Fitting a minibinder to a molybdenum cofactor synthesis domain

The target is a molybdenum cofactor synthesis domain-containing protein from Actinomycetospora, possibly just one domain of it. The site spans a helix, neighbouring strands and loops, with hydrophobic side chains bordered by charged ones.

Target sequence: MENEPLVGGAEELLGRALVVVVDDRVSRGESSDTIGPLVTELLGEAGLVVDGTIVVPGEAVAIRNALNTAVIGGVDLVVTVGGTGVSPRAVTADATAGVLDRPIPGIAEAIRASGLAAGAVDAGLSRGLVGVSGSTLVVNLASSRAAVRDGMATLTPLISHVIAELSGMEES

Starting binder, 65 residues: PTVNAQLRTIFVKAMEELNLSPKNQKVLDELKQILKDAGDEDLTEEQQEKMKKFRASVKREQRQQ

Predicted complex (target, then binder):
């Protein structure tokens, strides 16, 4: 069930991350999770250790519990994948909004614009949010492989800056 | 298993993989008992503060290694 964290780079660890896959079919065991491993790989390449991946159904309580517990556990970054569209079960952004202390709408807008320009339509249509809860950066991504690859590419140059600011605030 | 239980298991496993100092290992052992006793319940504010202090201490150690 649980995998060893991947340690990328080896020189400098930017921080620790958790991956939350929001997917009804995977959560019921009707499909395997193929997107969590991709996010984990890309985070490792960005210099983060992924503590683990959890799969939750498209339910606001389950998503909010995962986010709150991750924040209490002190990971630097939570990346959610899925539940960002317009369907009635796509509630990831709604759940995330209640958890964020400080939204960062510019990053979410950059992810949407980049994804749309790259042909990841679900990224362009995403209601996903980005923001800070406590000392944790929370990022909602759309779930296609294209959206994940493009979203992570957009996010990666920003991660170290945000984590450094949060670490300084945490220490003070 | 519940979301809280899964995430707390992930947290403990991640911390144990870091080769913590004896001081931080002792705190982790205390936190493991706290998490076991809490089960699926939310942590108290005091327990959350203990988690926050532990994570900060671990981060300082990891940066020095």
């Amino acid at each position: 069930m649980e995998n060893e964290p991947l340690v990328g780079g080896a020189e400098e660890l930017l921080g620790r991350a958790l991956v939350v896959v929001v997917d009804d079919r995977v959560s019921r065991g009707e499909s395997s999770d193929t997107i969590g491993p991709l996010v984990t790989e890309l985070l490792g390449e960005a210099g983060l250790v992924v503590d683990g991946t959890i799969v939750v159904p498209g339910e606001a309580v389950a998503i909010r519990n995962a986010l709150n517990t991750a924040v209490i556990g002190g990971v630097d970054l939570v990346v959610t994948v899925g539940g960002t569209g317009v369907s009635p079960r796509a509630v990831t952004a709604d759940a995330t909004a209640g958890v964020l202390d400080r939204p960062i709408p510019g990053i979410a807008e950059a992810i949407r614009a980049s994804g749309l320009a790259a042909g990841a339509v679900d990224a362009g249509l995403s209601r996903g949010l980005v923001g800070v809860s406590g000392s944790t950066l929370v990022v909602n991504l759309a779930s296609s492989r294209a959206a994940v690859r493009d979203g992570m590419a957009t996010l990666t140059p920003l991660i170290s800056h945000v984590i450094a600011e949060l670490s300084g605030m945490e220490e003070s | 298993p519940t979301v809280n239980a899964q995430l707390r298991t992930i947290f403990v496993k991640a911390m144990e993989e870091l080769n913590l100092s004896p001081k931080n290992q002792k705190v982790l052992d205390e936190l493991k008992q706290i998490l076991k006793d809490a089960g699926d319940e939310d942590l108290t504010e005091e327990q959350q503060e203990k988690m926050k202090k532990f994570r900060a201490s671990v981060k300082r150690e990891q940066r020095q290694q």

The binder meets this site with its first and third helices. All structures and binding outcomes here are computed by a structure prediction model rather than measured. Each mutant is compared with the parent sequence, meaning the best design so far.

Problem: Is predicted binding impaired by isoleucine in place of Val3 and arginine in place of Lys52?

Solution: Not at all; it's enhanced. In the first helix, the larger Ile3 keeps the target's Ile54 and Ala66 and trades Asn65 for Val56 and Ala62, plausibly filling that hydrophobic patch better. Position 52, in the third helix, has no steady contact either way. Neither change is tested alone, and both carry forward.

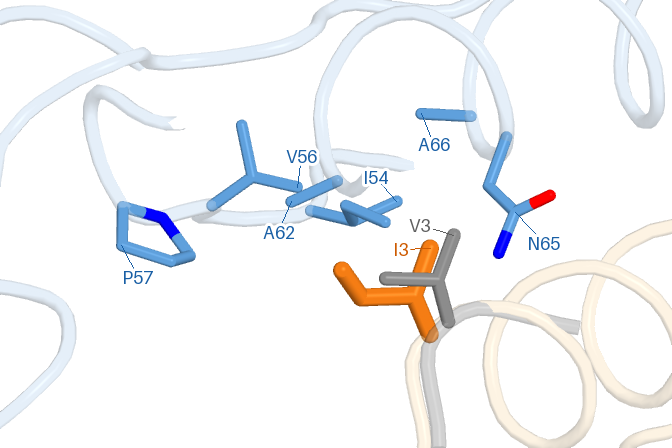
Isoleucine in place of Val3 near the target's Ile54, Val56 and Ala62, with the old side chain gray, the new one orange and target residues blue. The close-ups each come from a single predicted structure, whose polar contacts are dashed; a bond that most other predictions lack is treated as absent in the text.

Problem: Does valine in place of Leu7, in the first helix, improve or worsen predicted binding?

Solution: It improves it. Leucine lies against the target's Leu18, Ile54, Ala66 and Thr69, while the shorter valine touches Thr69 and Ala70, and the binder's Ile3 picks up Asn65. The helix may sit more comfortably, though the contacts alone don't explain the gain. Val7 joins the parent sequence.

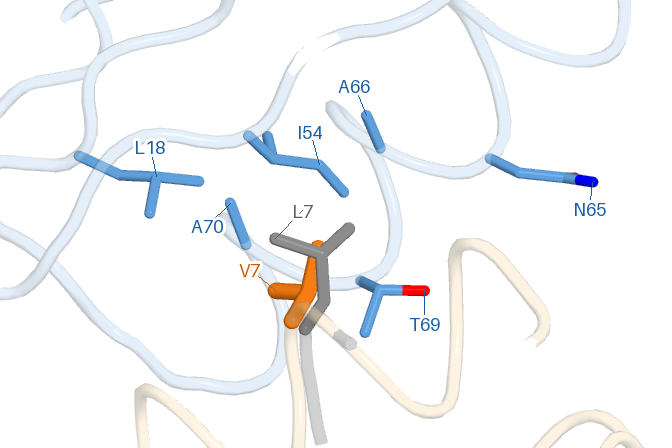
Valine in place of Leu7, near the target's Leu18, Thr69 and Ala70.

Problem: Would swapping the parent sequence for a mutant with tyrosine in place of Leu43 improve our binder?

Solution: No, the prediction is a large setback. This loop leucine only grazes the target's Ile72. Tyrosine reaches Thr69, while the binder's Ile3 loses Asn65, so the bulky ring may disturb how the first helix sits.

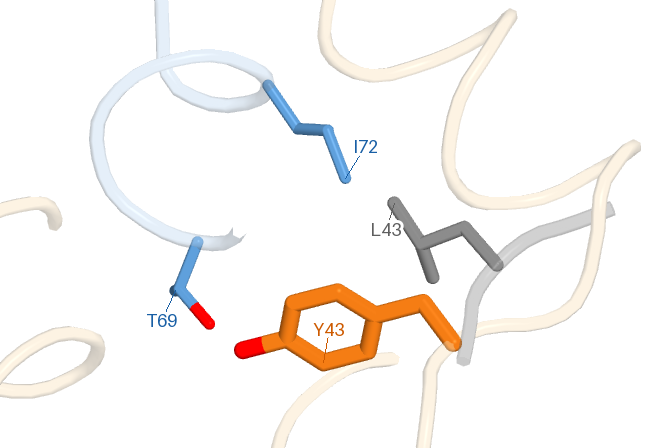
Tyrosine in place of Leu43, near the target's Thr69 and Ile72.

Problem: Is lysine in place of Ala56, in the third helix, an improvement or a regression?

Solution: Neither; it is predicted to perform on par. Alanine has no steady partner, and lysine reaches the target's Glu170. The charges are complementary, but no salt bridge appears. Ala56 stays.

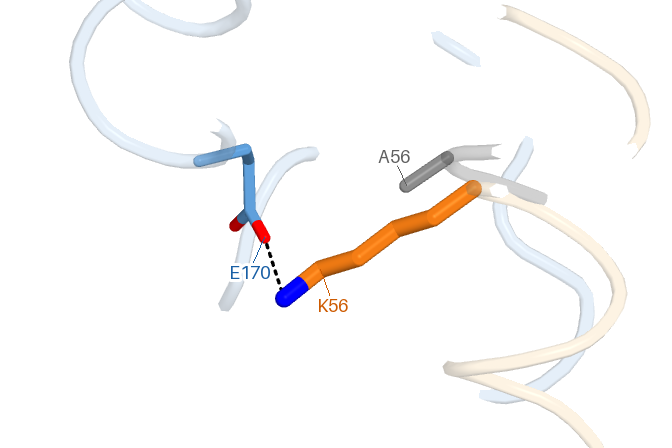
Lysine in place of Ala56, near the target's Glu170.

Problem: Would you expect aspartate in place of Val7, with glutamine in place of Arg55, to destabilise the complex?

Solution: Yes, it is predicted to be greatly destabilised, and the model cannot place the binder with confidence. In the parent sequence, Val7 touches the target's Thr69 and Ala70, while Arg55, in the third helix, rests on Gly73 and hydrogen bonds to Gly74's backbone. Burying aspartate's charge is a plausible cost, but either change could be responsible.

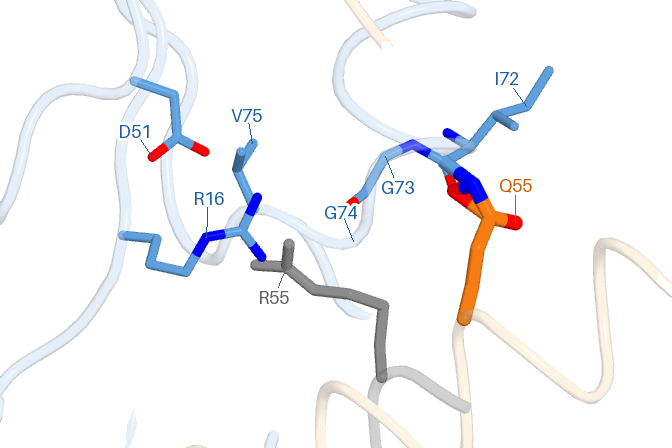
Glutamine in place of Arg55, near the target's Arg16, Gly73 and Gly74.

Problem: Is predicted binding impaired by lysine in place of Glu17, in the first helix?

Solution: No, it's preserved. Neither side chain holds a steady target contact, which probably explains why reversing the charge matters so little. Glu17 stays.

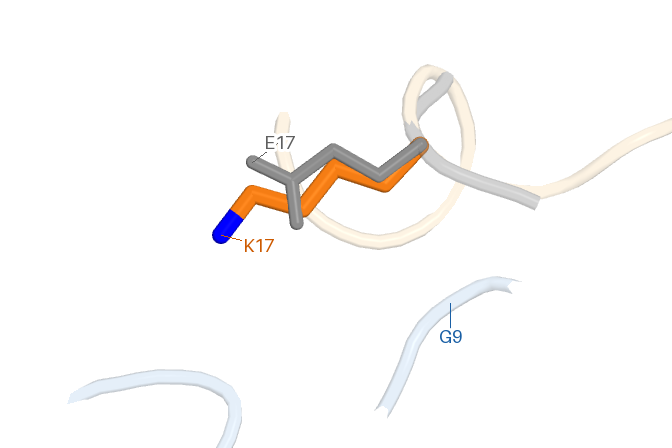
Lysine in place of Glu17, with the target's Gly9.

Problem: Do isoleucine in place of Met51 and tyrosine in place of Arg55, both in the third helix, improve or worsen predicted binding?

Solution: They worsen it. Methionine rests against the target's Ile72, which isoleucine only brushes. Tyrosine still covers Gly73 and Gly74 but loses the backbone hydrogen bond, and the binder's Arg63 loses its salt bridge to Glu171. New contacts from the first helix apparently fail to compensate.

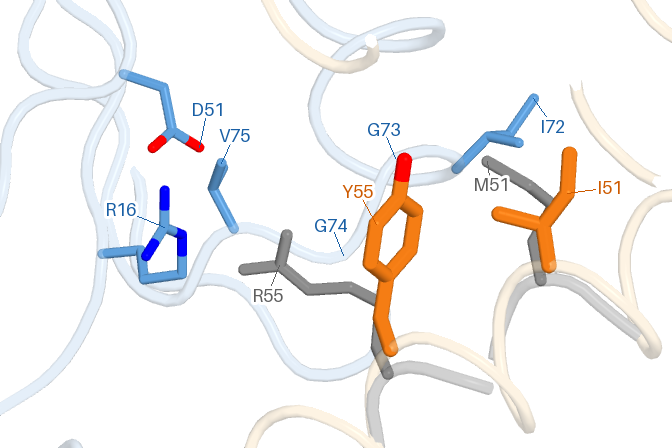
Isoleucine in place of Met51 and tyrosine in place of Arg55, near the target's Ile72, Gly73 and Gly74.

Problem: Would a mutant with phenylalanine in place of Arg8, in the first helix, improve on the parent sequence?

Solution: Yes, an improvement is predicted. Arginine leans on the target's Thr69, and phenylalanine hardly reaches it, but the whole binder shifts. Its Ile10 gains the target's Ile54 and its Phe11 gains Leu18 and Asp51, while its Ile3, Val7 and Met51 each lose a contact. The benefit seems to come indirectly, from this new seating. Phe8 joins the parent sequence.

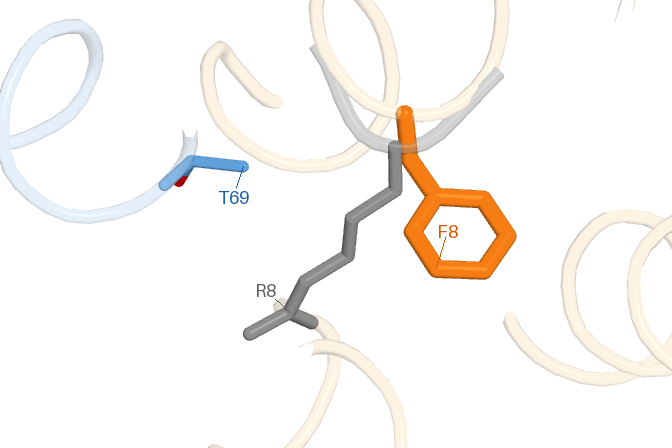
Phenylalanine in place of Arg8, near the target's Thr69.

Problem: Is glutamine in place of Asn4, in the first helix, an improvement or a regression?

Solution: Neither; predicted binding is on par. Both amides sit against the target's Thr69, so the extra length seems unimportant. Asn4 stays.

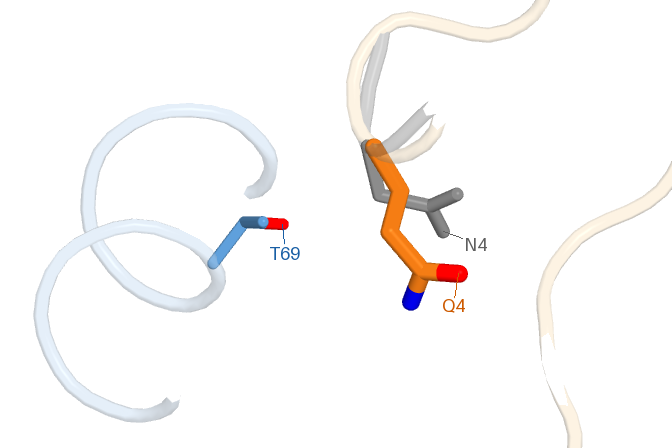
Glutamine in place of Asn4, near the target's Thr69.

Problem: Would you expect tyrosine in place of Ala14, in the first helix, to destabilise the complex?

Solution: Yes, the model predicts a large loss of stability. Alanine sits against the target's Asp51. Tyrosine adds Arg16 and Val49, but the binder's Val7 loses the target's Leu18 and its Met15 loses Arg16. The ring probably props the helix away from the surface.

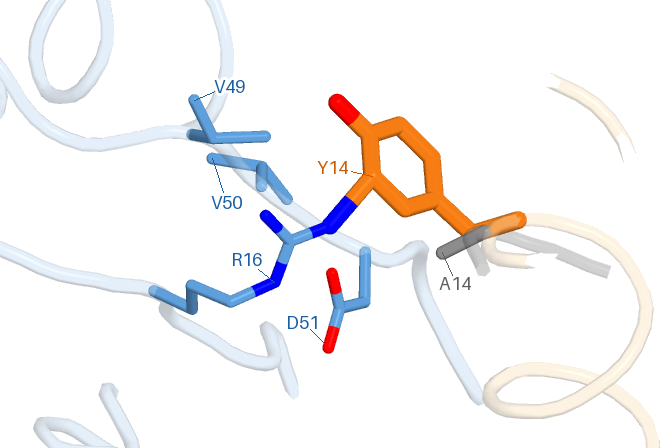
Tyrosine in place of Ala14, near the target's Arg16, Val49 and Asp51.

Problem: Is predicted binding impaired by aspartate in place of Glu45, in the third helix?

Solution: No, it's preserved. The shorter acid nearly loses glutamate's contact with the target's Ile72, suggesting that this contact contributes little. Glu45 stays.

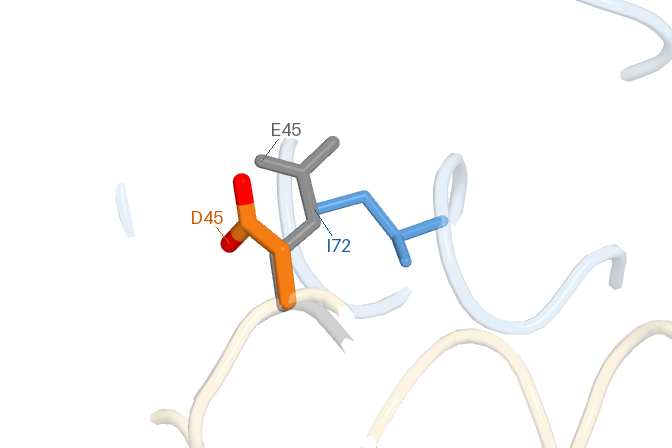
Aspartate in place of Glu45, near the target's Ile72.

Problem: Does leucine in place of Ala5, in the first helix, improve or worsen predicted binding?

Solution: Neither; it looks neutral. Neither residue steadily touches the target, so the added hydrophobic surface has nothing there to cover. Ala5 stays.

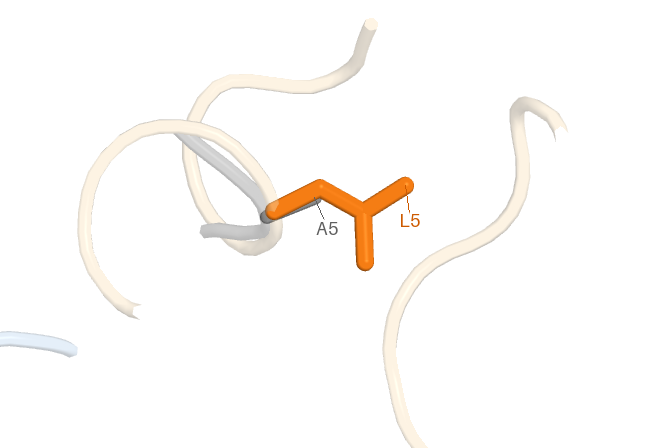
Leucine in place of Ala5, with no target residue close enough to draw.

Problem: Would swapping the parent sequence for a mutant with isoleucine in place of Arg52 improve our binder?

Solution: No, a setback is predicted. Arg52 now lies along the target's Ile72, Gly73 and Gly74, with a backbone-to-backbone hydrogen bond to Gly73. Isoleucine keeps only Ile72. A long, flexible side chain seems to follow this glycine loop better than a short, branched one.

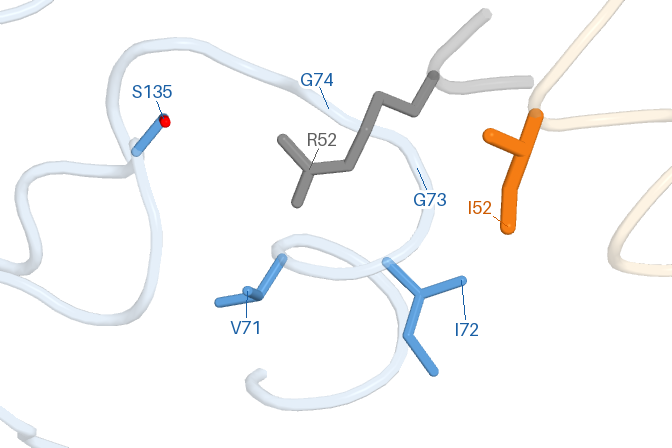
Isoleucine in place of Arg52, near the target's Ile72, Gly73 and Gly74.

Problem: Is leucine in place of Val7, with methionine in place of Arg55, an improvement or a regression?

Solution: Neither; the pair is predicted to perform on par. Valine by now touches the target's Leu18, Ile54, Ala66 and Thr69, as does leucine. Methionine keeps contact with Gly73 but gives up arginine's hydrogen bond there and its salt bridge to Asp51. It also removes a positive charge near the target's Arg16, which may offset those losses. The binder's Ile10 loses packing while its Ile3 and Phe8 gain some. The parent sequence stays.

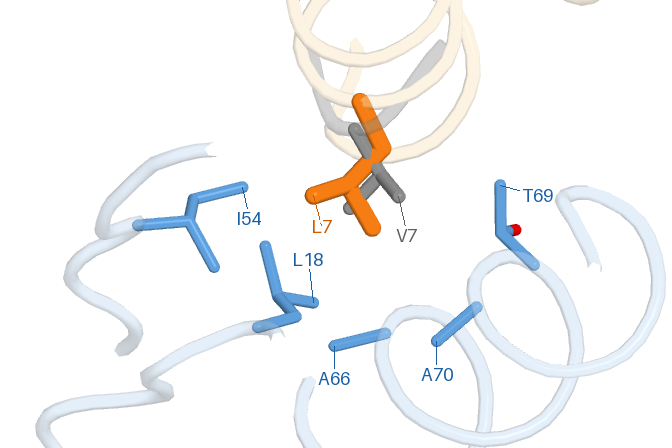
Leucine in place of Val7, near the target's Leu18, Ile54, Ala66 and Thr69.

Problem: Would you expect leucine in place of Ile3, with aspartate in place of the binder's Leu18, to destabilise the complex?

Solution: Yes, it is predicted to be less stable. Leu3 trades the target's Ala66 for Ile54 and Val56. In the loop, Asp18 turns a glancing contact with the target's Arg16 into a salt bridge, yet the binder's Val7 loses the target's Leu18. Lost packing may outweigh an exposed charge pair, though the two changes can't be separated.

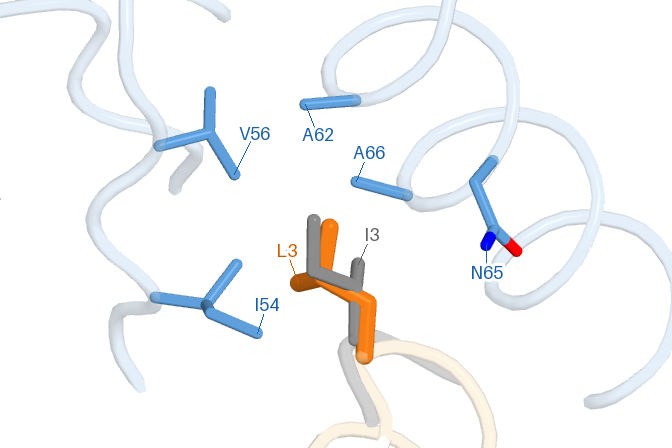
Leucine in place of Ile3, near the target's Ile54, Val56 and Ala62.

Problem: Is predicted binding impaired by tyrosine in place of Lys59, in the third helix?

Solution: Yes, it's impaired. Lysine forms a salt bridge with the target's Asp76. Tyrosine instead leans on Arg16 and hydrogen bonds to it, while the binder's Phe11 loses the target's Leu18. A positive charge seems the better match here.

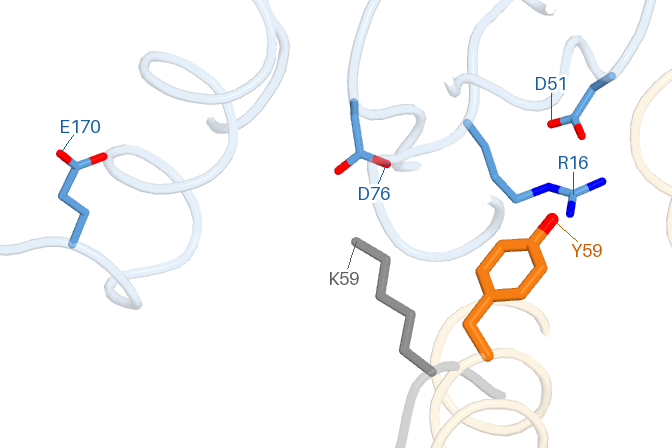
Tyrosine in place of Lys59, near the target's Arg16 and Asp76.

Problem: Do tyrosine in place of Ile10 and serine in place of the binder's Leu18 improve or worsen predicted binding?

Solution: They worsen it greatly. In the first helix, Tyr10 keeps the target's Asp51, Gly52 and Ile54 but loses its Leu18, as does the binder's Phe11. Serine drops the loop's faint contact with the target's Arg16. The binder shifts, and its Arg63 gains a hydrogen bond to the backbone of the target's Ser167. The ring may fit poorly against the strands, but serine could share the blame.

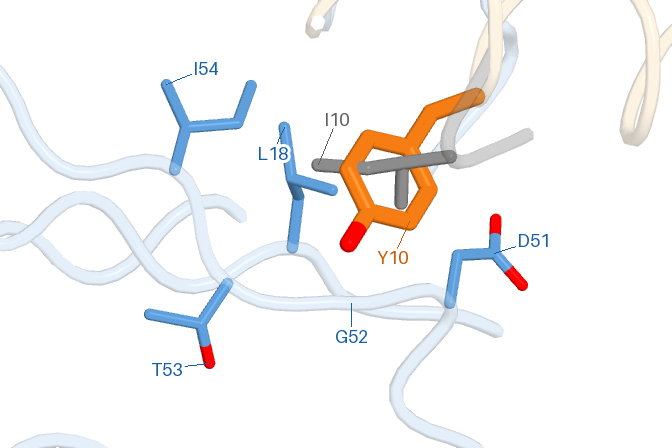
Tyrosine in place of Ile10, near the target's Leu18, Asp51 and Ile54.

Problem: Would a mutant with alanine in place of Val27 and proline in place of Glu45 improve on the parent sequence?

Solution: No, it's predicted to be a lateral move. Position 27, in the second helix, has no steady target contact either way. Proline drops glutamate's contact with the target's Ile72, which the binder's Phe8 picks up. Again Glu45 looks dispensable, and neither change is kept.

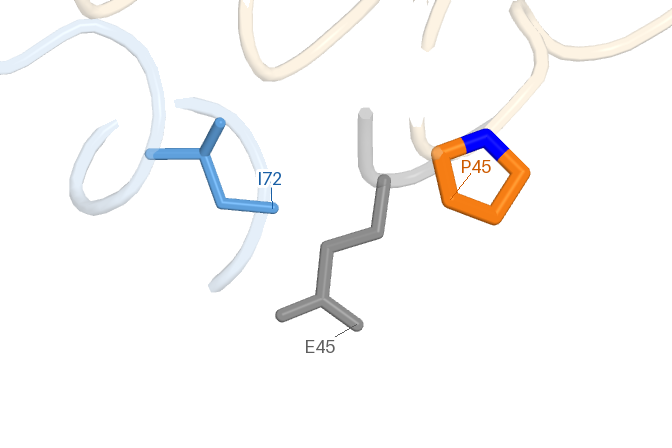
Proline in place of Glu45, near the target's Ile72.

The best design overall carries Ile3, Val7, Phe8 and Arg52. It is predicted to bind far better than the starting binder, with a confidently modelled interface.

Final sequence: PTINAQVFTIFVKAMEELNLSPKNQKVLDELKQILKDAGDEDLTEEQQEKMRKFRASVKREQRQQ

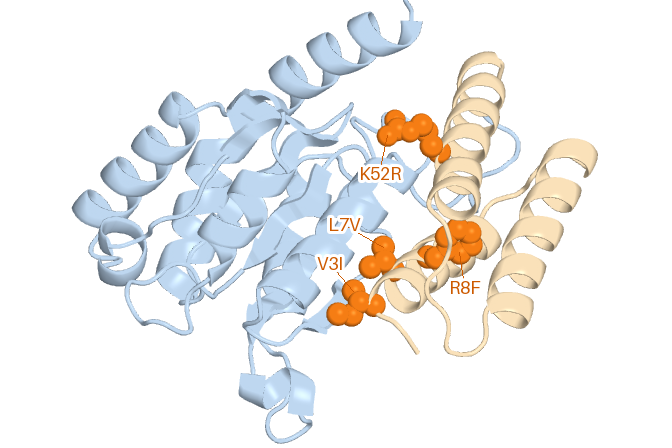
The final complex, with the target pale blue, the binder pale orange and side chains that differ from the start as orange spheres.

The predictions favor a hydrophobic face on the first helix. The binder's Ile3 covers the target's Ala62, Asn65 and Ala66, while its Val7, Ile10 and Phe11 gather around the target's Leu18 and its surroundings. Aliphatic side chains suit binder positions 3, 7 and 10, a small one suits 14, and phenylalanine at 8 seems to help indirectly.

On the third helix, they favor long, positive side chains: Arg52 along the target's Ile72 to Gly74, and Lys59 paired with its Asp76. The binder's Arg55 and Arg63 pair with the target's Asp51 and Glu171, although methionine at 55 is tolerated alongside leucine at 7.

They disfavor tyrosine at binder positions 14, 43 and 59, isoleucine at 52 and, less certainly, tyrosine at 10 or 55 and aspartate at 7. Above all, they favor keeping the target's Leu18 covered, since several mutants that gain new contacts while losing packing there fare worse.